# Designing a nanobody against a bacterial Sel1 repeat protein

A phenylalanine on one of the target's helices offers a broad, nonpolar ring for a binder to lean on. It belongs to a bacterial Sel1 repeat family protein, and the mostly helical site around it mixes leucines and methionines with polar side chains. Our binder is a nanobody (VHH) of 113 residues.

Target sequence: MSDIGMDLASGIAAFEAKEFAKALKLLSPLAEQGDPQSQYRMAIMYQNGLGLVKNELLAFKWMRAAADQGLALAQHGLGFMYLNGECAAKDPAQAARWFRLAAQQGLAGSQQTLGMMYEHGLGVGRDEAEARKWYQLARGGN

Starting nanobody: QVQLVESGGGLVQPGRSLRLSCAASGYILSYLNIAWYRQAPGKQRELVASISWQGKTKYADSVKGRFTISRDNGKNTVYLQMNSLKPEDTAVYYCNVEGFDYWGQGTQVTVSS

Numbering runs sequentially along each chain and follows no antibody scheme. Every structure and every change in binding here is computed rather than measured.

In the starting model, that phenylalanine, the target's F80, meets the nanobody's N33 in CDR1 and W53 in CDR2. The third binding loop, CDR3, lays F100 against target M116, M117 and L122. Each variant is made from the best design so far, called the template, and compared with it.

1. Is a variant with G to H at position 26, Y to E at 27, L to F at 32 and V to L at 97 an improvement or a regression? Prediction: a large regression in binding. In the template, binder Y27 rests on target Q112 and M116, and binder V97 also meets M116, while G26 and L32 only graze the site. The variant cannot be placed reliably on the target. Trading an aromatic ring for a charge beside methionine may hurt, but no mutation is tested alone.

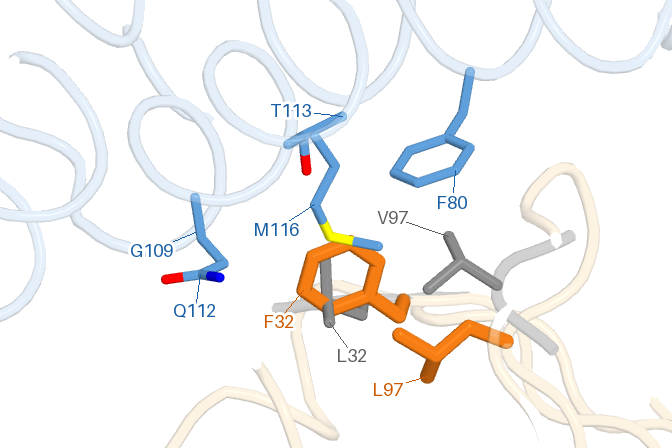
L to F at position 32 and V to L at 97 near target F80, Q112 and M116, with old side chains gray, new ones orange and target residues blue. Here and below, any dashes link polar atoms that lie close in one sampled model; the description keeps to bonds found in a majority of the models.

2. Would L to I at position 32 with F to L at 100 be preferred over the template? Prediction: no, the template is expected to bind far better. Binder L32 lightly brushes target F80, Q112 and T113, and binder F100 covers the methionine patch of target M116 and M117. Both mutations keep the side chains nonpolar while changing their shape, yet no dependable pose emerges. The contacts do not explain so large a loss.

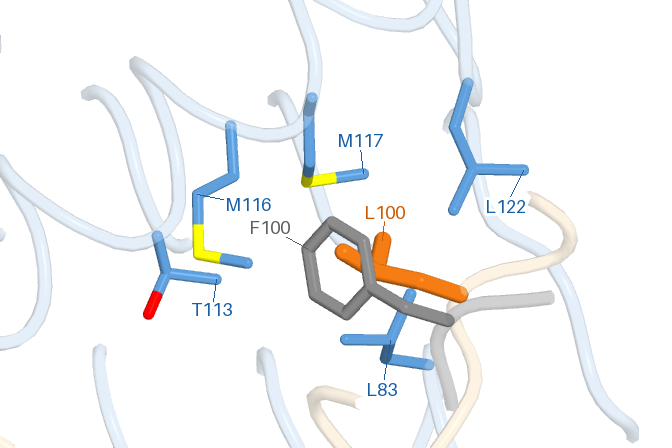
F to L at position 100, with target L83, M116, M117 and L122.

3. How do G to T at position 26 and Y to L at 31 affect the binder? Prediction: the variant probably outperforms the template. Binder L31 keeps the backbone hydrogen bond to target H76 and the packing on L107 and G109, and now nestles against H76 too, suggesting that leucine fits this spot well. Binder T26 only skims target R139. Elsewhere, binder Q54 and Y102 gain hydrogen bonds to target N48 and E119 respectively, while binder K56 leaves N48 and binder K58 loses its salt bridge to target E86. Credit cannot be divided, and both mutations enter the template.

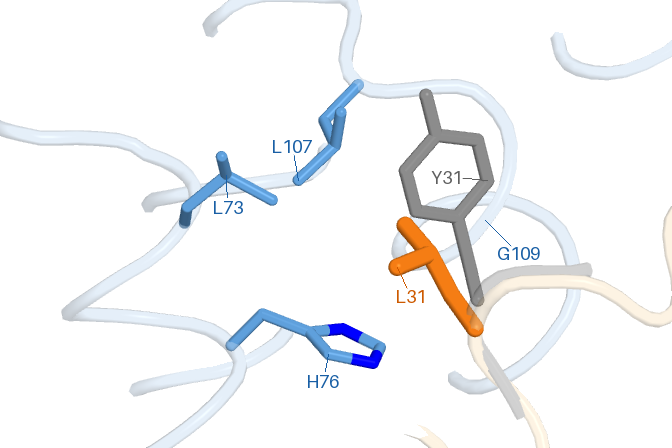
Y to L at position 31, with target L73, H76, L107 and G109.

4. What's the likely effect of L to N at position 32 and W to F at 53? Prediction: likely a large loss in binding. Binder W53 spans target Y40, H76, G77 and F80, a surface that a smaller ring may not cover. Asparagine also puts a polar group where binder L32 sits close to target M116. Either could matter, but the variant gives no trustworthy complex to inspect.

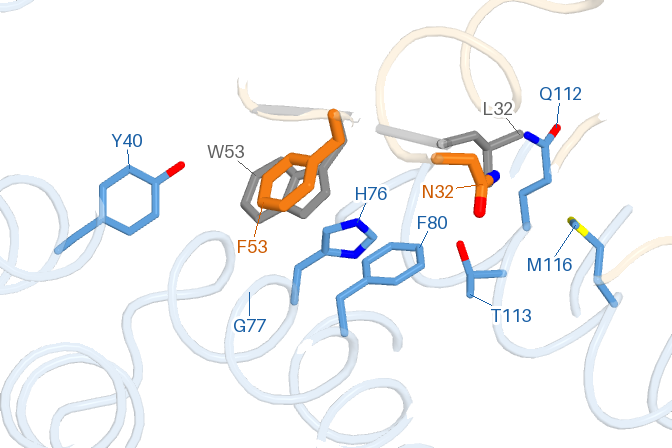
W to F at position 53 and L to N at 32, overlaid on the template's pose near target Y40, H76, F80 and M116.

5. After Y to P at position 27, L to P at 31, L to F at 32 and F to K at 100, how does the binder compare with the template? Prediction: it is expected to bind far worse. Binder Y27 had hydrogen bonded to target R139, and the backbone of L31 to target H76; the new arrangement is uncertain. Prolines restrict the backbone and may distort CDR1, while lysine at 100 would bring a charge to the target's methionine patch.

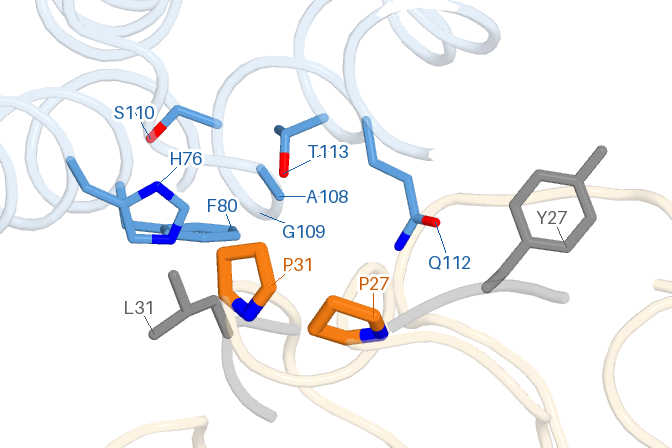
L to P at position 31 and Y to P at 27, overlaid on the template's pose near target H76, G109 and Q112.

6. Is Y to R at position 27 with I to V at 28 an improvement or a regression? Prediction: neither; it performs on par. Binder R27 gives up tyrosine's contacts with target Q112, Y135 and R139, and just reaches N142. Binder V28 loses the backbone hydrogen bond to target Q112 but lies against A108, G109 and Q112, and the binder's V2 also picks up Q112. The new packing may offset the losses, and the template stays.

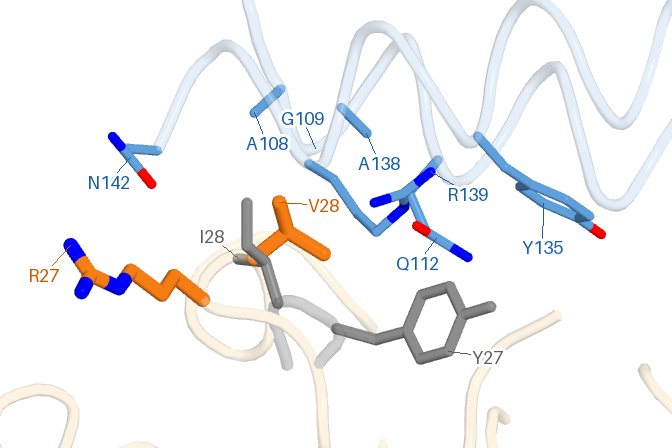
I to V at position 28 and Y to R at 27, with target A108, Q112, Y135 and R139.

7. Would L to Y at position 31, D to K at 101 and Y to E at 102 be preferred for engaging the target? Prediction: no, the template has better modelled binding. Binder Y31 loses leucine's hold on target H76 and L107, and binder K101 finds no lasting partner. Binder E102 gains a hydrogen bond to target H120 and a salt bridge to R126, but drops tyrosine's contacts with M116, E119 and Y135. The new polar links apparently do not repay what is lost.

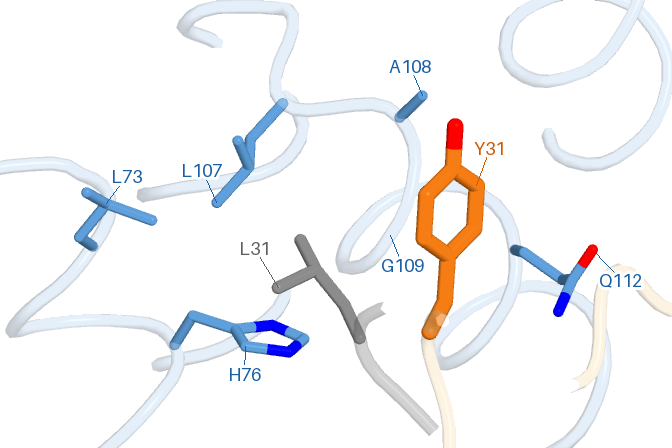
L to Y at position 31, with target H76, L107, A108 and G109.

8. How does the binder fare with L to H at position 32, G to E at 99 and Y to G at 102? Prediction: it probably underperforms the template by a wide margin. Glycine removes the binder side chain that lay across target M116, E119 and H120 and hydrogen bonded to E119 and Y135. The other mutations put polar or charged groups near target M116 and L122. With no reliable pose, these remain plausible causes only.

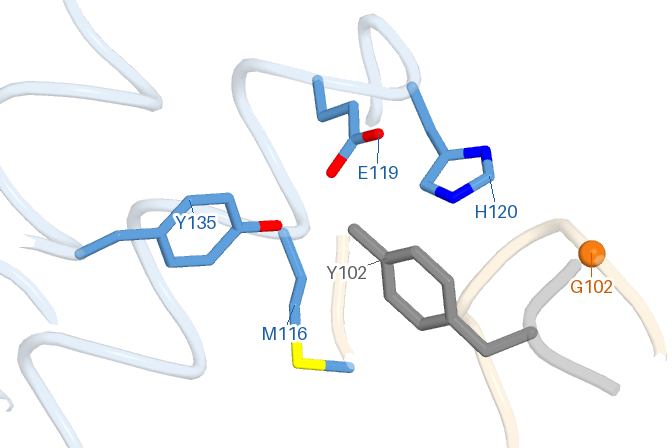
Y to G at position 102, overlaid on the template's pose near target M116, E119, H120 and Y135.

9. What's the likely effect of I to F at position 28, L to P at 31, N to L at 33 and F to N at 100? Prediction: likely a steep loss in binding. The template's I28 and L31 make backbone hydrogen bonds to target Q112 and H76, and its N33 touches target F80. The variant settles into no clear position. Proline may upset that CDR1 arrangement, and asparagine seems a poor match for the target's greasy methionine patch.

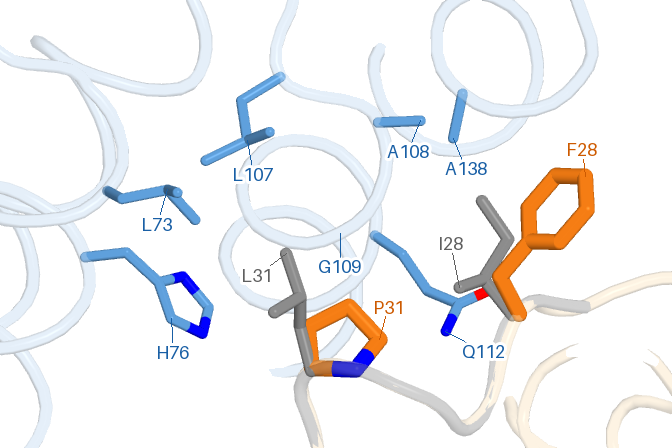
L to P at position 31 and I to F at 28, overlaid on the template's pose near target H76, A108 and Q112.

10. Following W to Y at position 53, K to D at 56 and F to M at 100, how does binding compare? Prediction: it is much worse than the template's. Aspartate would end the like-charge pairing of binder K56 with target K54, which sounds helpful. However, the variant also shrinks the ring facing target Y40 and F80 and puts a more flexible chain on the methionine patch. Poorer packing may dominate, though the new contacts cannot be read with confidence.

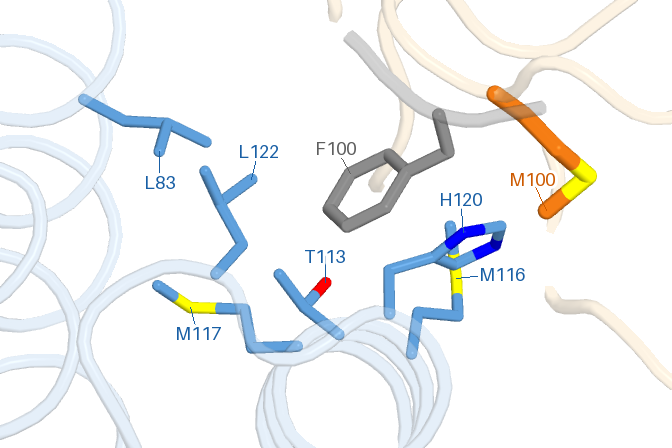
F to M at position 100, overlaid on the template's pose near target L83, M116, M117 and L122.

11. Do Y to H at position 27, L to H at 31 and L to Y at 32 make an improvement or a regression? Prediction: a severe regression in binding. Binder Y27 had engaged target Q112, Y135 and R139, and binder L31 had packed against target H76, L107 and G109. No convincing pose replaces this one. Histidine may be too polar at 31, or tyrosine too bulky at 32.

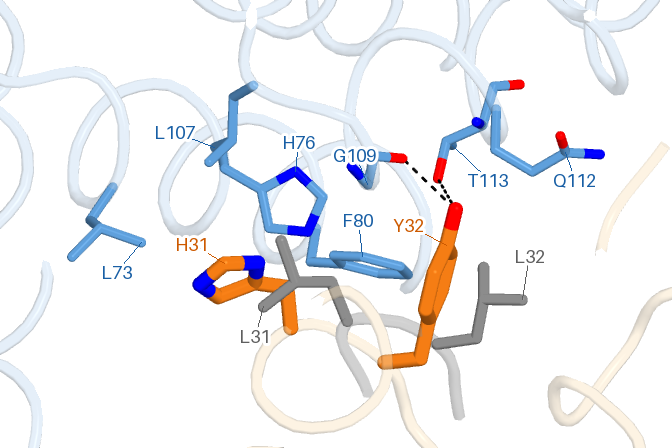
L to H at position 31 and L to Y at 32, with target H76, F80, L107 and T113.

12. Would L to F at position 31, I to V at 34, Q to E at 54 and K to S at 56 be preferred over the template? Prediction: no; neither is expected to bind better. Binder F31 keeps leucine's contacts and adds target L73, while binder V34 stays off the interface. Binder E54 loses a hydrogen bond to target Q47, but it and binder S56 both bond to target N48. Some CDR3 packing on target M116 and E119 disappears, perhaps cancelling any gain, and the template is kept.

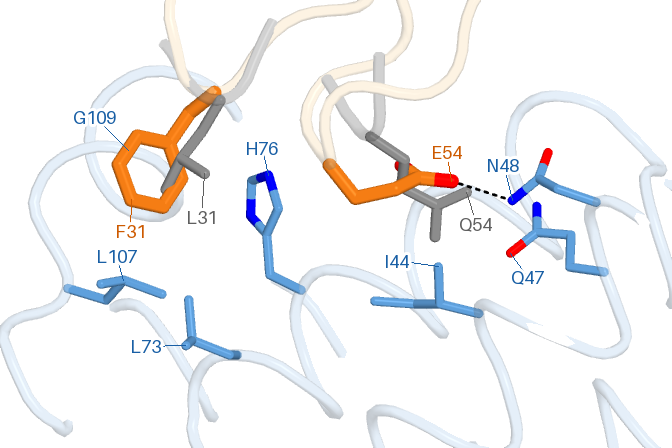
L to F at position 31 and Q to E at 54, with target I44, N48, L73 and H76.

13. How do V to S at position 97 and D to G at 101 affect the binder? Prediction: it probably falls far short of the template. Binder V97 leans on target M116, and binder D101 hardly reaches target H120. Such modest contacts do not explain why the variant lacks a credible pose. These residues may help hold CDR3 in shape, and glycine could loosen the loop.

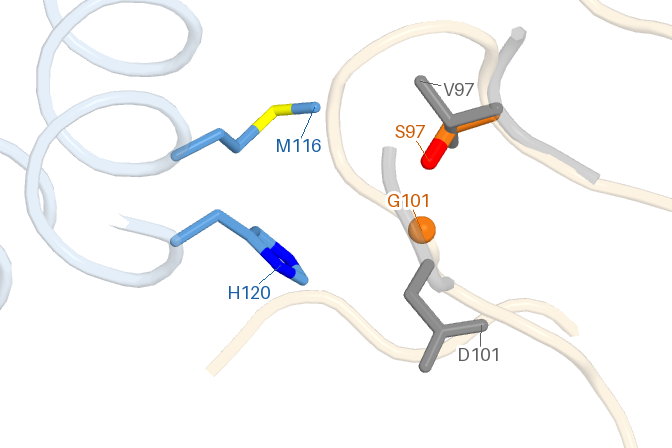
D to G at position 101 and V to S at 97, overlaid on the template's pose near target M116 and H120.

14. What's the likely effect of I to T at position 28, N to H at 33, K to F at 56 and G to Y at 99? Prediction: likely a gain in binding. Binder F56 replaces a positive charge near target K54 with a ring that covers target I44, N48 and L50. Where glycine offered almost nothing, binder Y99 lies against target F80, L83 and N84 and hydrogen bonds to N84. Binder T28 keeps the backbone bond to target Q112, and binder H33 stays on F80. The added aromatic packing is a reasonable explanation, though nothing isolates it. All four mutations join the template.

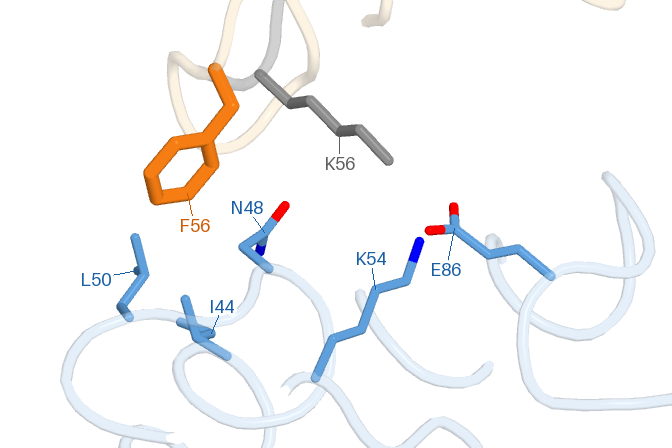
K to F at position 56, with target I44, N48, L50 and K54.

15. After L to E at position 31 and F to L at 56, how does the binder compare with the template? Prediction: it is expected to bind worse. Binder E31 adds a hydrogen bond to the backbone of target G109 but loses touch with L73, and binder L56 no longer reaches target I44. Stripping water from a carboxylate beside target L107 may cost more than the new bond returns, and the smaller side chain at 56 could contribute.

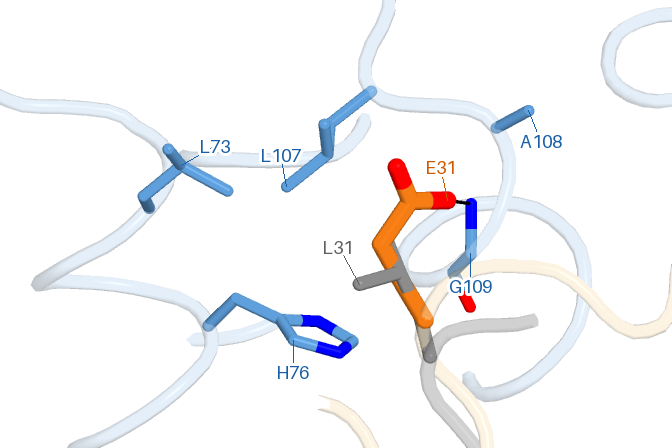
L to E at position 31, with target L73, H76, L107 and G109.

16. Is L to K at position 32 with F to Y at 100 an improvement or a regression? Prediction: a major regression in binding. In this template, binder L32 presses on target M116, and binder F100 sits among target L83, T113, M116, M117 and L122. Both mutations add polarity to largely nonpolar surroundings, where an amine or hydroxyl may find no partner. That is an inference, since the variant's placement is unresolved.

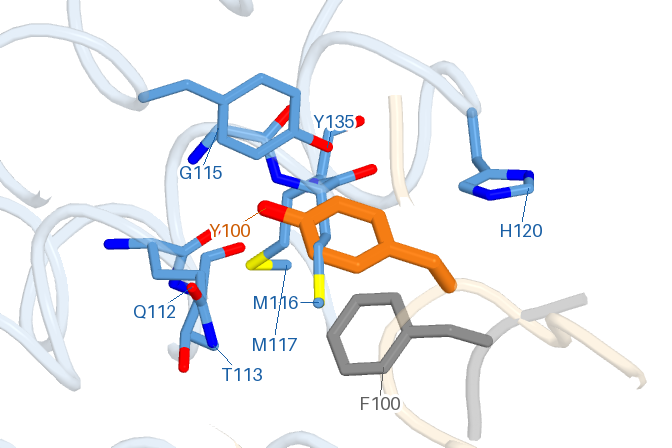
F to Y at position 100, overlaid on the template's pose near target T113, M116, M117 and H120.

17. Would L to M at position 32, F to L at 56 and Y to F at 99 be preferred over the template? Prediction: no; their computed binding is about equal, so the template stays. Binder M32 preserves the contact with target M116. Binder F99 retains only its packing on target N84, and binder L56 again loses target I44. New packing by binder W53, Q54 and V97 may compensate. Because L56 is tolerated here, E31 becomes the likelier cause of the decline in variant 15.

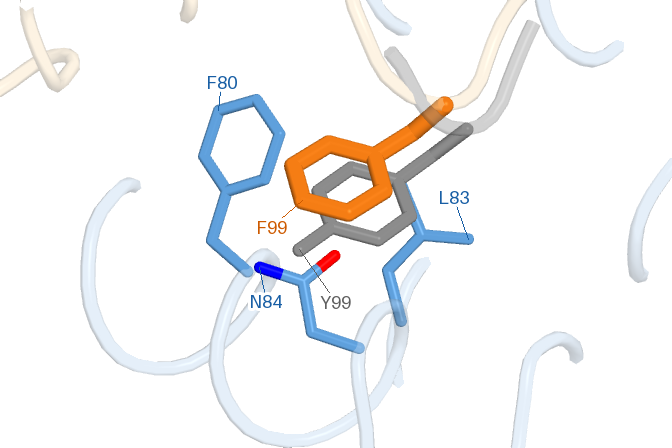
Y to F at position 99, with target F80, L83 and N84.

18. How do T to G at position 26, F to Y at 56 and F to L at 100 affect the binder? Prediction: the variant probably outperforms the template. Binder G26 skims target R139 as threonine did, and binder Y56 keeps target I44, N48 and L50. Binder L100 holds target L83, T113 and M116 but releases M117 and L122, while binder Y99 loses its hydrogen bond to target N84. The contacts do not account for the gain. All three mutations are carried forward, and the presence of L100 hints that isoleucine at 32 was the trouble in variant 2, although the templates differ.

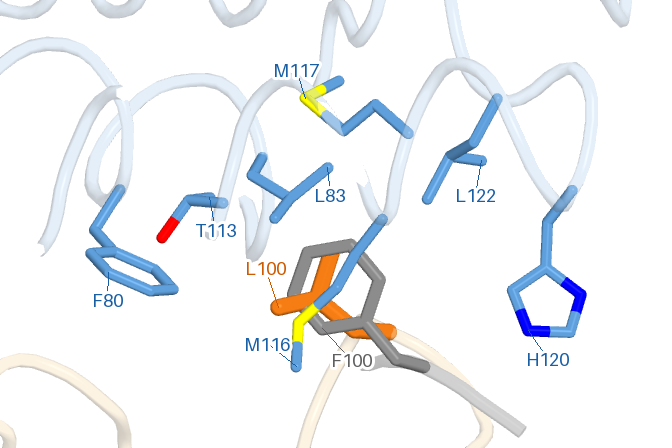
F to L at position 100, with target L83, T113, M116, M117 and L122.

Variant 18 is the best design overall and is predicted to bind far better than the start. It carries I to T at position 28, Y to L at 31, N to H at 33, K to Y at 56, G to Y at 99 and F to L at 100, with position 26 back at glycine. Its interface is modelled with confidence.

Final nanobody: QVQLVESGGGLVQPGRSLRLSCAASGYTLSLLHIAWYRQAPGKQRELVASISWQGYTKYADSVKGRFTISRDNGKNTVYLQMNSLKPEDTAVYYCNVEYLDYWGQGTQVTVSS

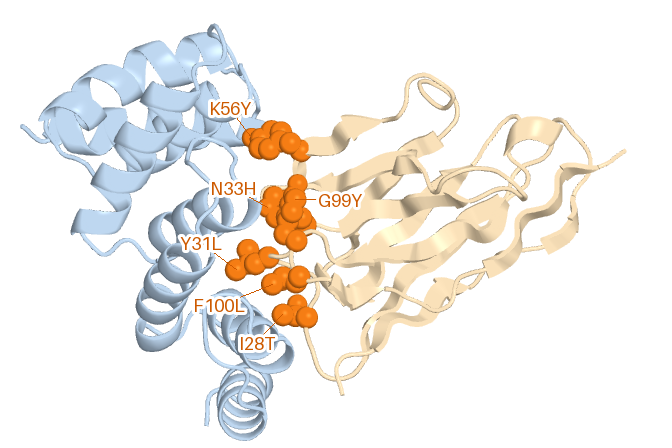
The whole final complex, with the target pale blue, the binder pale orange and side chains that differ from the start as orange spheres.

So what does this target want from a binder? The predictions favor nonpolar and aromatic packing from all three loops, edged with hydrogen bonds, though every lesson comes from mutations made in groups. In CDR1, they favor leucine at 31, with phenylalanine tolerated, against target L73, H76, L107 and G109. Backbone hydrogen bonds run from binder positions 28 and 31 to target Q112 and H76. Position 32 suits leucine or methionine beside target M116, and every variant with another residue there fares far worse.

In CDR2, the predictions favor keeping W53 across target Y40, H76, G77 and F80, and placing an aromatic ring at 56 over target I44, N48 and L50. In CDR3, they favor a ring at 99 near target F80 and N84, leucine or phenylalanine at 100 on target L83 and M116, and Y102 to pack and hydrogen bond around target E119, H120 and Y135.

The same predictions argue against prolines in CDR1, charged or polar replacements at binder positions 31, 32 and 100, a smaller ring at 53, removal of the ring at 102, and trimming V97 and D101 together. An extra hydrogen bond or salt bridge is no assurance of better predicted binding when packing is given up along the way.